Q: The target is the HicB-like antitoxin of toxin-antitoxin system domain-containing protein.

Target sequence: MENKTFTAVIHREDNLFVAECPEVGTISQGASIDEALENLKEATELYLEDFPMPQTGKPFITTFDTVSHG

Starting nanobody sequence: EVKLVESGGGLVQPGGSLRLSCAASGGNFRTYVMGWYRQTPGKQRDLVADILTERYTRYGDSVKGRFTISRDNTKNTVYLQMNSLKPEDTAVYYCARDAYGVWGRDYSPYAYWGQGTQVTVSS

In silico complex, binder last:
């Protein structure tokens, strides 16, 4: 298995964490951040076994705020 | 090996309700999107509903507002509550697990499938 770097974006949903990989489109969940990440890794690795992707450079990751309009 | 077993199908009158269950074994249940498809003779399987979490659910247009999908990760089971049933809901209902965990697509070509359970809606 080839070592490649992918992005996990993780957010809380009540008592669960949802993890998404934007490069592949895989998504998973867990009761903790670590579990959600491990499950996302599992799903992503299975996908890449059948649909290999060339590695791109590491992403620049940031956040930004918006004004809420109630 | 992934194994999915549906139950809860049957004959019901229009306007009635049924609850389908799908017990999953083999593999990591919580990791993957679970769903229900249905098929009438001579047609492809159509997505009825799928779920990763409470916030990540989808419904086919013809069942929105009438059907509710849910899952219980402690019992490795996914459910489909079907209310206000109509004759056009008559089909074989299949439990499905996405093989790859990609959200927002038709994963029927890549899914693991149960054997199906018949739902018949007629007077």
């Amino acid at each position: 298995m080839e070592n490649k770097t992918f992005t996990a974006v993780i957010h809380r949903e009540d008592n669960l964490f949802v993890a998404e990989c934007p490069e592949v489109g895989t998504i998973s969940q867990g009761a903790s951040i670590d579990e959600a990440l491990e499950n996302l890794k599992e799903a992503t690795e299975l996908y890449l076994e059948d649909f290999p992707m060339p590695q791109t450079g590491k992403p620049f990751i940031t956040t930004f705020d918006t004004v809420s309009h109630g | 090996e992934v194994k999915l077993v549906e139950s809860g199908g049957g004959l019901v009158q229009p306007g009635g309700s049924l609850r389908l269950s799908c017990a999953a074994s083999g593999g990591n249940f919580r990791t993957y999107v679970m769903g229900w498809y249905r098929q009438t003779p001579g047609k492809q399987r159509d997505l009825v509903a799928d779920i990763l979490t409470e916030r990540y659910t989808r419904y086919g247009d013809s069942v929105k507002g009438r059907f509710t999908i849910s899952r219980d990760n402690t019992k490795n089971t996914v459910y489909l509550q079907m209310n206000s049933l109509k004759p056009e809901d008559t089909a074989v209902y299949y439990c499905a697990r996405d093989a790859y965990g990609v959200w927002g697509r038709d994963y029927s070509p890549y899914a693991y499938w149960g054997q199906g359970t018949q739902v018949t809606v007629s007077s």

A: All structures and binding effects here are computed rather than measured, and may be mistaken.

Q: Numbering each chain sequentially, the first trial makes R30F in the binder's CDR1, R55I in CDR2 and Y110H in CDR3. What do the original residues touch, and what happens?

A: Their contacts are unknown, because the starting design cannot be placed reliably on the target. The variant underperforms in silico. Its placement is also uncertain, so contacts cannot explain the loss.

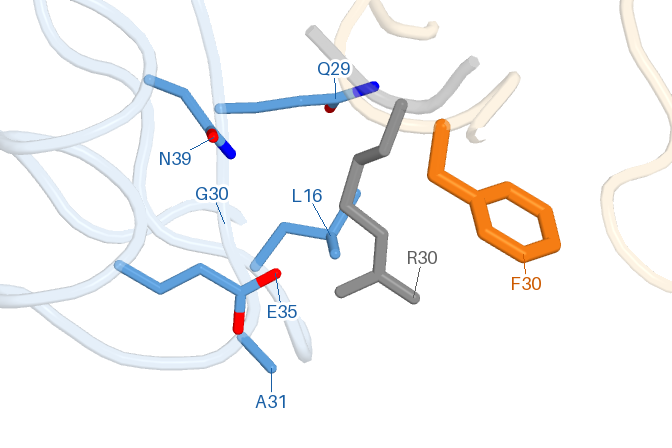
R30F near target L16, Q29, G30 and E35, with the old side chain gray, the new one orange and target residues blue. Here and below, any dashes link polar atoms that lie close in one sampled model; the description keeps to bonds found in a majority of the models.

Q: Again from the start, with no contacts to go on, what does Y56D in CDR2 do?

A: It is predicted to impair binding. Trading an aromatic ring for a short acid still gives no dependable structure to interpret, and the start remains the best design so far.

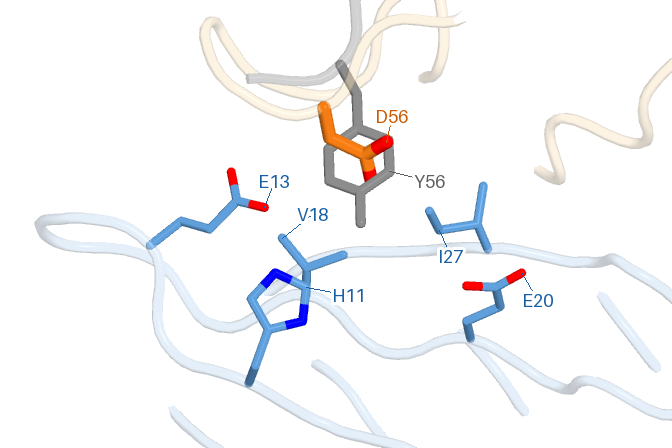
Y56D beside target H11, E13, V18, E20 and I27.

Q: What about T31R in CDR1, where the threonine's partners are likewise unknown?

A: It outperforms the start in silico and is carried forward. The binder now has a well-defined placement. Its R31 forms a salt bridge with target E42, lies against helix residues N39, E42 and A43, and makes a backbone hydrogen bond to target S28. Arginine's reach and positive charge probably anchor the loop to this acidic helix.

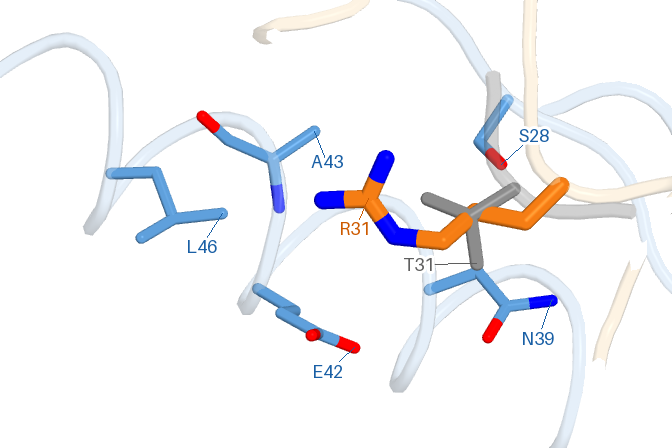
T31R with target S28, N39, E42, A43 and L46.

Q: Next come R30A and Y110F. Binder R30 rests against target Q29 and makes a backbone hydrogen bond to it, while Y110 touches target F51. How does the pair fare?

A: It brings a large predicted loss and is dropped. The binding arrangement becomes uncertain again. Alanine may be too small to cover target Q29, but the missing hydroxyl at binder position 110 could also matter.

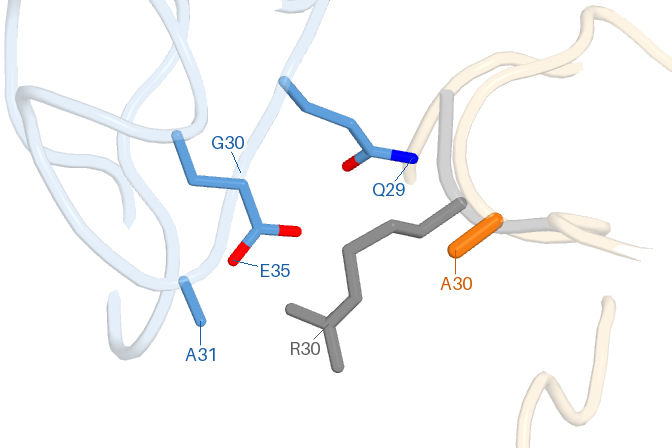
R30A near target Q29, G30, A31 and E35.

Q: And R30Y with R31N, replacing the arginines that contact target Q29 and bridge to target E42?

A: This variant underperforms badly in silico and is set aside, with no trustworthy placement. Short, neutral asparagine cannot form the salt bridge, a plausible cause, although tyrosine's effect cannot be separated out.

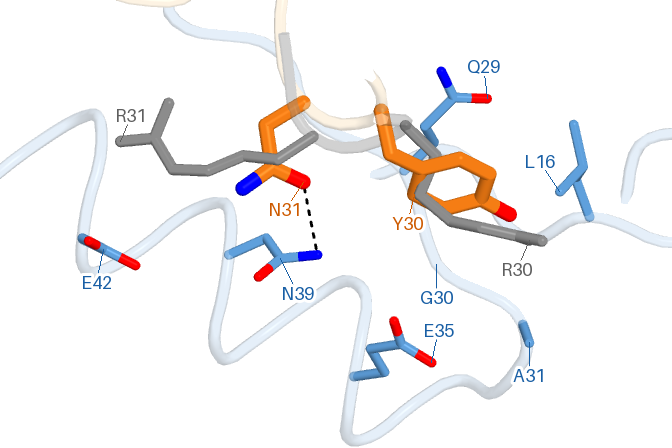
R30Y and R31N among target L16, Q29, E35, N39 and E42.

Q: The next trial combines R30L with T53S in CDR2. Binder R30 contacts target Q29, and T53 touches target E13, L16 and Q29, hydrogen bonding to E13. What is the result?

A: The pair is predicted to improve binding, and both are kept. Binder L30 retains the backbone bond and nestles against target L16, Q29 and G30, while S53 keeps only the hydrogen bond to target E13. Elsewhere, binder N28 loses a hydrogen bond to target N39, and R55 a salt bridge to target D14. Leucine's broader nonpolar contact may outweigh these losses, but neither substitution is tested alone.

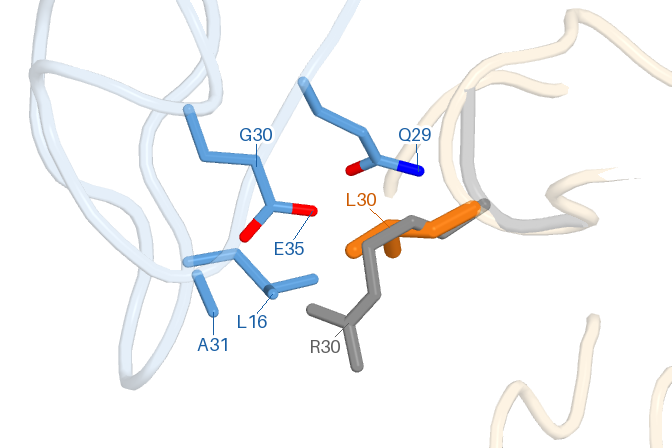
R30L with target L16, Q29, G30, A31 and E35.

Q: What of E54R in CDR2 with A99D in CDR3? Binder E54 sits near the like-charged target D14, and A99 only grazes target L46.

A: A predicted gain, so both join the best design so far. Binder R54 forms a salt bridge with target D14, D99 just brushes target A43 and L46, and Y110 loses contact with target F51. Turning repulsion into attraction is the likeliest explanation, though A99D may contribute.

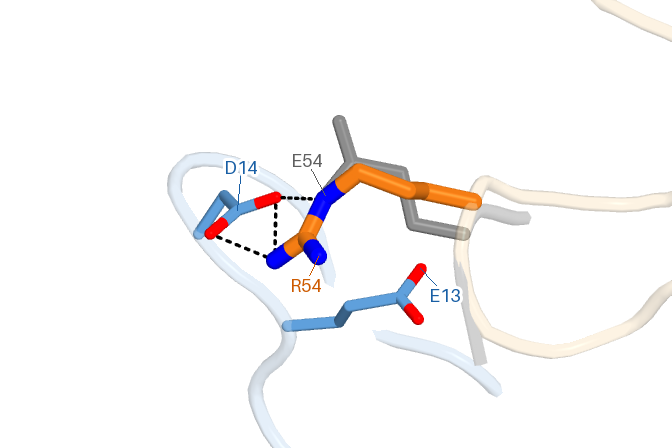
E54R beside target E13 and D14.

Q: Now Y56F, V102I and W103L come together. Binder Y56 lies against target V18, E20 and I27, hydrogen bonding to E20. In CDR3, V102 touches target Y47, while W103 touches target I27 and shares a backbone hydrogen bond with target G25. What follows?

A: The trio outperforms the best design so far in silico and is retained. Binder F56 keeps the same neighbors without the hydrogen bond, I102 reaches target T26 as well as Y47, and L103 stays on target I27 but loses the bond to G25. Binder N28 gains a hydrogen bond to target E35, while V33 and S53 meet target I27 and V18, respectively. Better nonpolar fit along the strands may repay the lost bonds, but the credit cannot be divided.

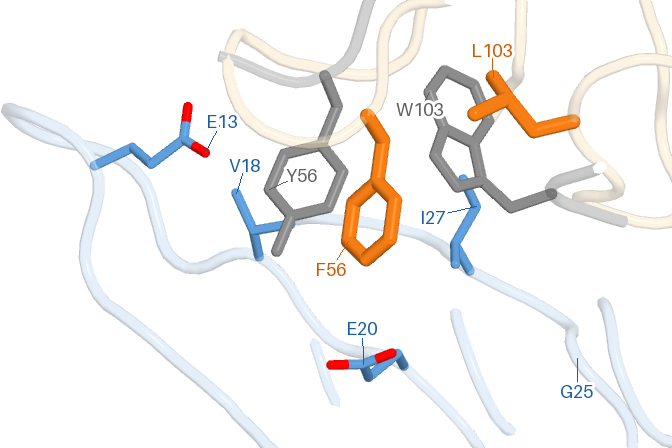
Y56F and W103L with target V18, E20, G25 and I27.

Q: How about L52S with S53N? Binder L52 covers target I27, S28 and Q29, with a backbone hydrogen bond to Q29, and S53 hydrogen bonds to target E13 and touches V18.

A: They are predicted to impair binding severely and are not kept. No reliable complex emerges. Serine probably leaves the strand under the leucine poorly covered, and asparagine may fit badly where a smaller residue sat.

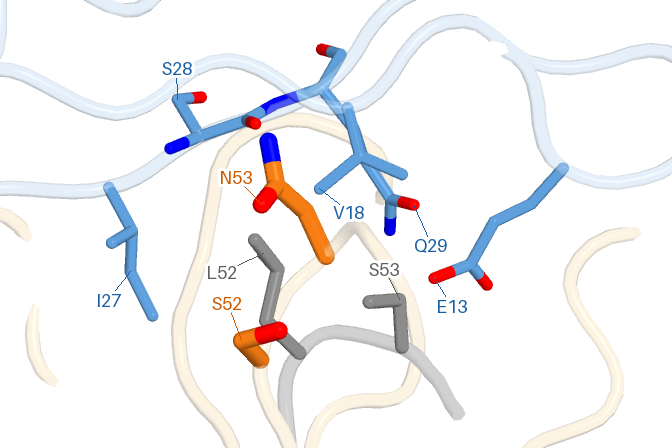
L52S and S53N, overlaid on the earlier design's pose, with target E13, V18, I27, S28 and Q29.

Q: Binder V33 in CDR1 touches target I27. What does V33I do?

A: Predicted binding is about the same, so valine stays. Isoleucine also touches target I27, while binder R55 gains a salt bridge to target E20 and S53 loses contact with target V18. The extra carbon seems tolerated without adding much.

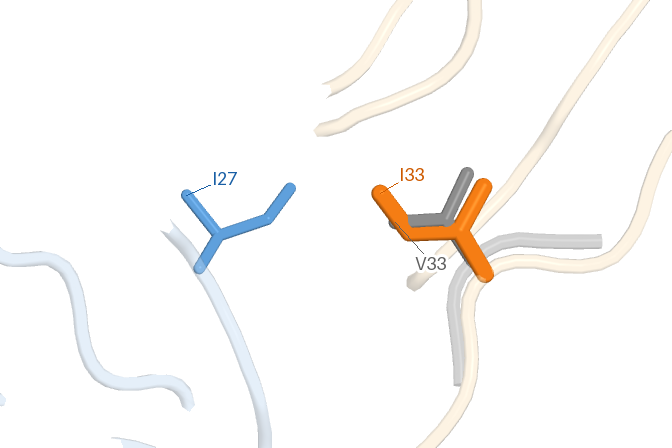
V33I next to target I27.

Q: And F56M, replacing the ring that sits against target V18, E20 and I27?

A: It performs comparably in silico, and phenylalanine remains. Methionine meets the same residues, although binder S53 loses its contact with target V18. A flexible nonpolar chain can apparently stand in for the ring.

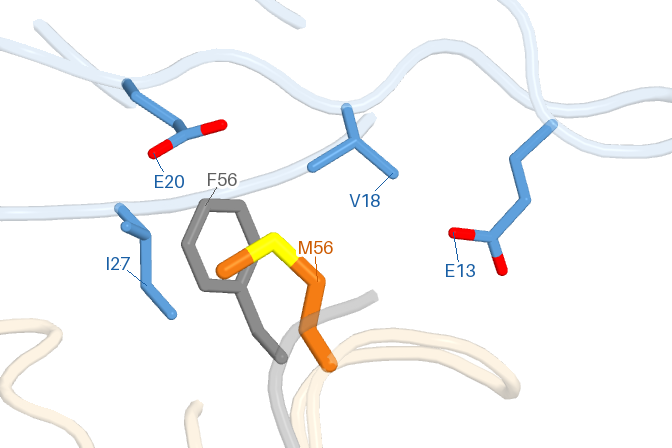
F56M with target E13, V18, E20 and I27.

Q: Next, R31N is paired with Y100R in CDR3. Binder R31 bridges to target E42, and Y100 lies against target L46, Y47, D50 and F51, hydrogen bonding to D50. What is predicted?

A: A large predicted loss, and neither is adopted. The binder can no longer be positioned with confidence. Both original residues engage the target's helix, so its grip there may fail at both ends, though their shares are unknown.

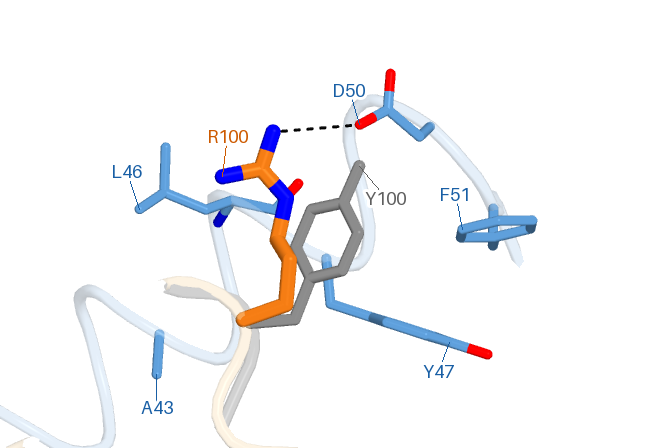
Y100R near target A43, L46, Y47, D50 and F51.

Q: What if that tyrosine changes through Y100P, alongside R55Q? Binder R55 touches target H11, E13 and V18, with a salt bridge and a backbone hydrogen bond to E13.

A: The variant underperforms by a wide margin in silico and is discarded. Binder Q55 keeps only the backbone bond. P100 still touches target L46 and Y47 but no longer D50 or F51, and binder N28 loses its bond to target E35. Each substitution removes both packing and a polar interaction, so both probably contribute.

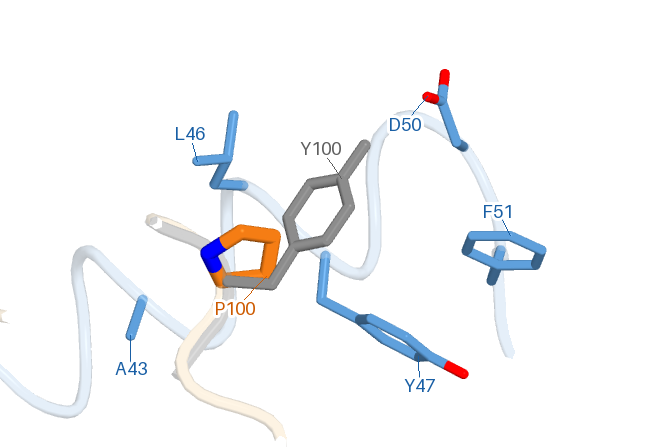
Y100P beside target A43, L46, Y47, D50 and F51.

Q: Another trial makes L30F, L52Y and R54S. Binder L30 covers target L16, Q29 and G30, L52 covers target I27 through Q29, and R54 has a salt bridge to target D14 and a backbone bond to E13. How does it do?

A: It is predicted to impair binding greatly, leaving the best design so far unchanged. With no credible placement, the cause is unclear. Larger rings may crowd the strand around target Q29, and serine cannot offset the charge of target D14.

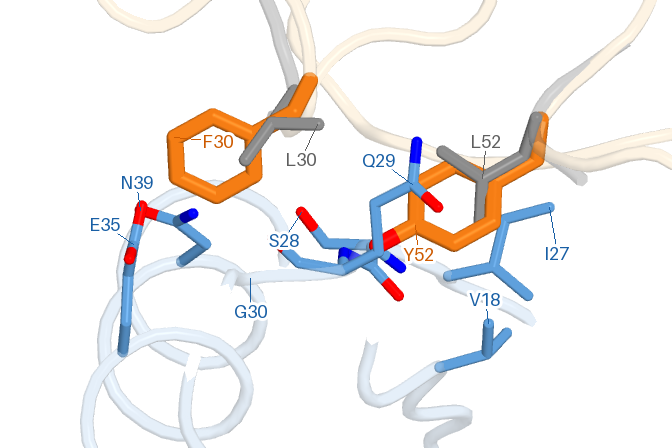
L30F and L52Y, overlaid on the earlier design's pose, near target I27, S28, Q29 and G30.

Q: What about L52F, R54D and F56L? The old residues contact target I27 through Q29, target E13 and D14, and target V18, E20 and I27, respectively.

A: The predicted loss is large, and none is retained. The complex is too uncertain to read contacts from. Aspartate would plausibly repel target D14, and a ring at binder position 52 may fit poorly, but no single substitution can be blamed.

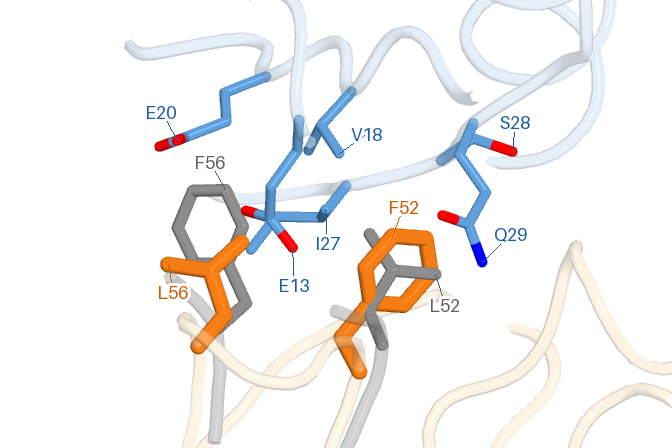
L52F and F56L among target V18, E20, I27, S28 and Q29.

Q: F56R alone puts a charge where the ring meets target V18, E20 and I27. What happens?

A: There is little predicted change, so phenylalanine stays. Binder R56 touches target E13, V18 and I27 and forms salt bridges with E13 and E20. However, binder L30, V33 and S53 lose contact with target G30, I27 and V18, respectively. The new attraction may simply balance the lost packing and the cost of drawing charges out of water.

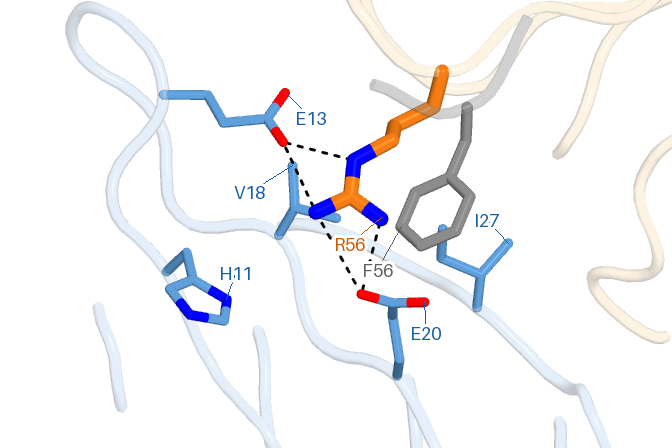
F56R with target H11, E13, V18, E20 and I27.

Q: Suppose the same F56R comes with R31T, replacing the arginine that contacts target S28, N39, E42 and A43?

A: That pair underperforms sharply in silico and is dropped. Binder R56 makes the same salt bridges. T31 keeps the backbone bond to target S28 and contact with N39 but misses E42 and A43, and binder N28 loses its bond to target E35. Since F56R alone is about neutral, the loss points to R31T, probably through its shorter reach and missing charge.

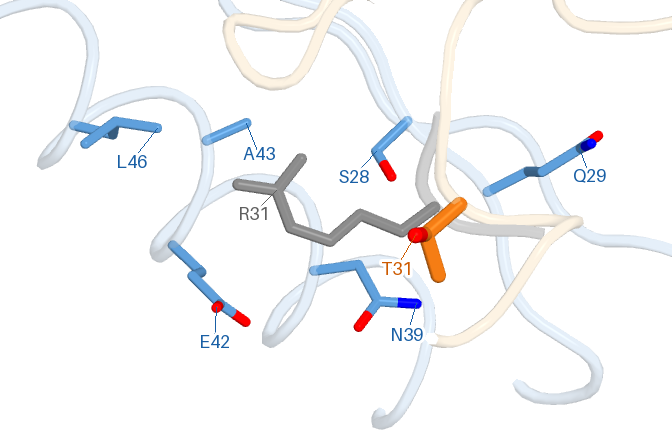
R31T near target S28, N39, E42 and A43.

Q: And L30S with R31V, where the leucine covers target L16, Q29 and G30 and the arginine reaches across to target E42?

A: They give a large predicted loss and are not kept. Both backbone bonds survive, but binder S30 loses the leucine's packing, and V31 rests only against target N39. Binder N28 and S53 also lose target E35 and V18, respectively. Backbone bonds alone appear insufficient here without suitable side chains.

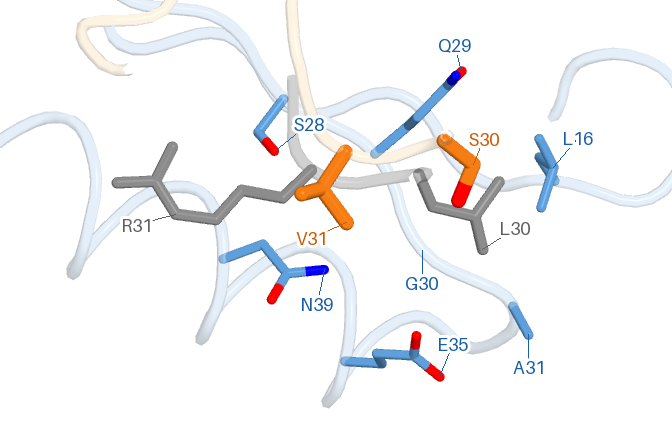
L30S and R31V with target L16, S28, Q29, G30 and N39.

Q: Which design is best overall?

A: The one carrying R30L, T31R, T53S, E54R, Y56F, A99D, V102I and W103L. It far outperforms the start in silico, and its interface is predicted with confidence.

Final sequence: EVKLVESGGGLVQPGGSLRLSCAASGGNFLRYVMGWYRQTPGKQRDLVADILSRRFTRYGDSVKGRFTISRDNTKNTVYLQMNSLKPEDTAVYYCARDDYGILGRDYSPYAYWGQGTQVTVSS

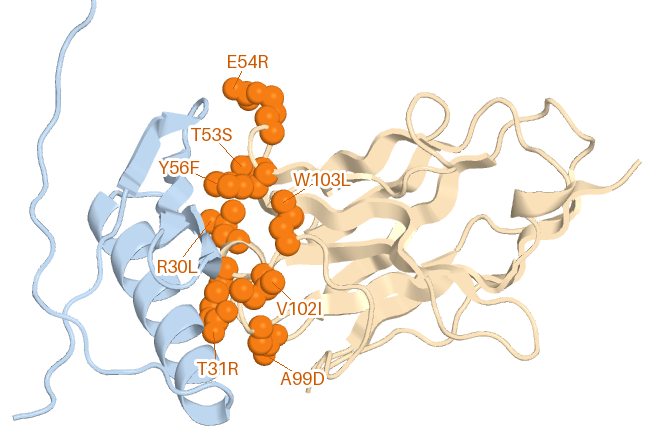
The final complex, with the target pale blue, the binder pale orange and side chains that differ from the start as orange spheres.

Q: What does this target want from a binder?

A: The predictions favor positive charges facing its acidic residues, with nonpolar packing between them. The clearest case is arginine at binder position 31, reaching target E42. Binder R54 and R55 pair with target D14 and E13, and Y100 covers target L46, Y47, D50 and F51, though their support comes from combined substitutions.

Along the target's strands, the favored design has leucines at binder positions 30 and 52, a small hydrogen-bonding residue at 53, and aliphatic side chains at 33, 102 and 103, while binder G101 pairs backbone to backbone with target I27. Binder position 56 is permissive, with phenylalanine, methionine and arginine faring alike.

The predictions argue against shortening binder R31. More tentatively, they disfavor an acid facing target D14, very small or aromatic residues at binder positions 30 and 52, and giving up the binder's R55 or Y100.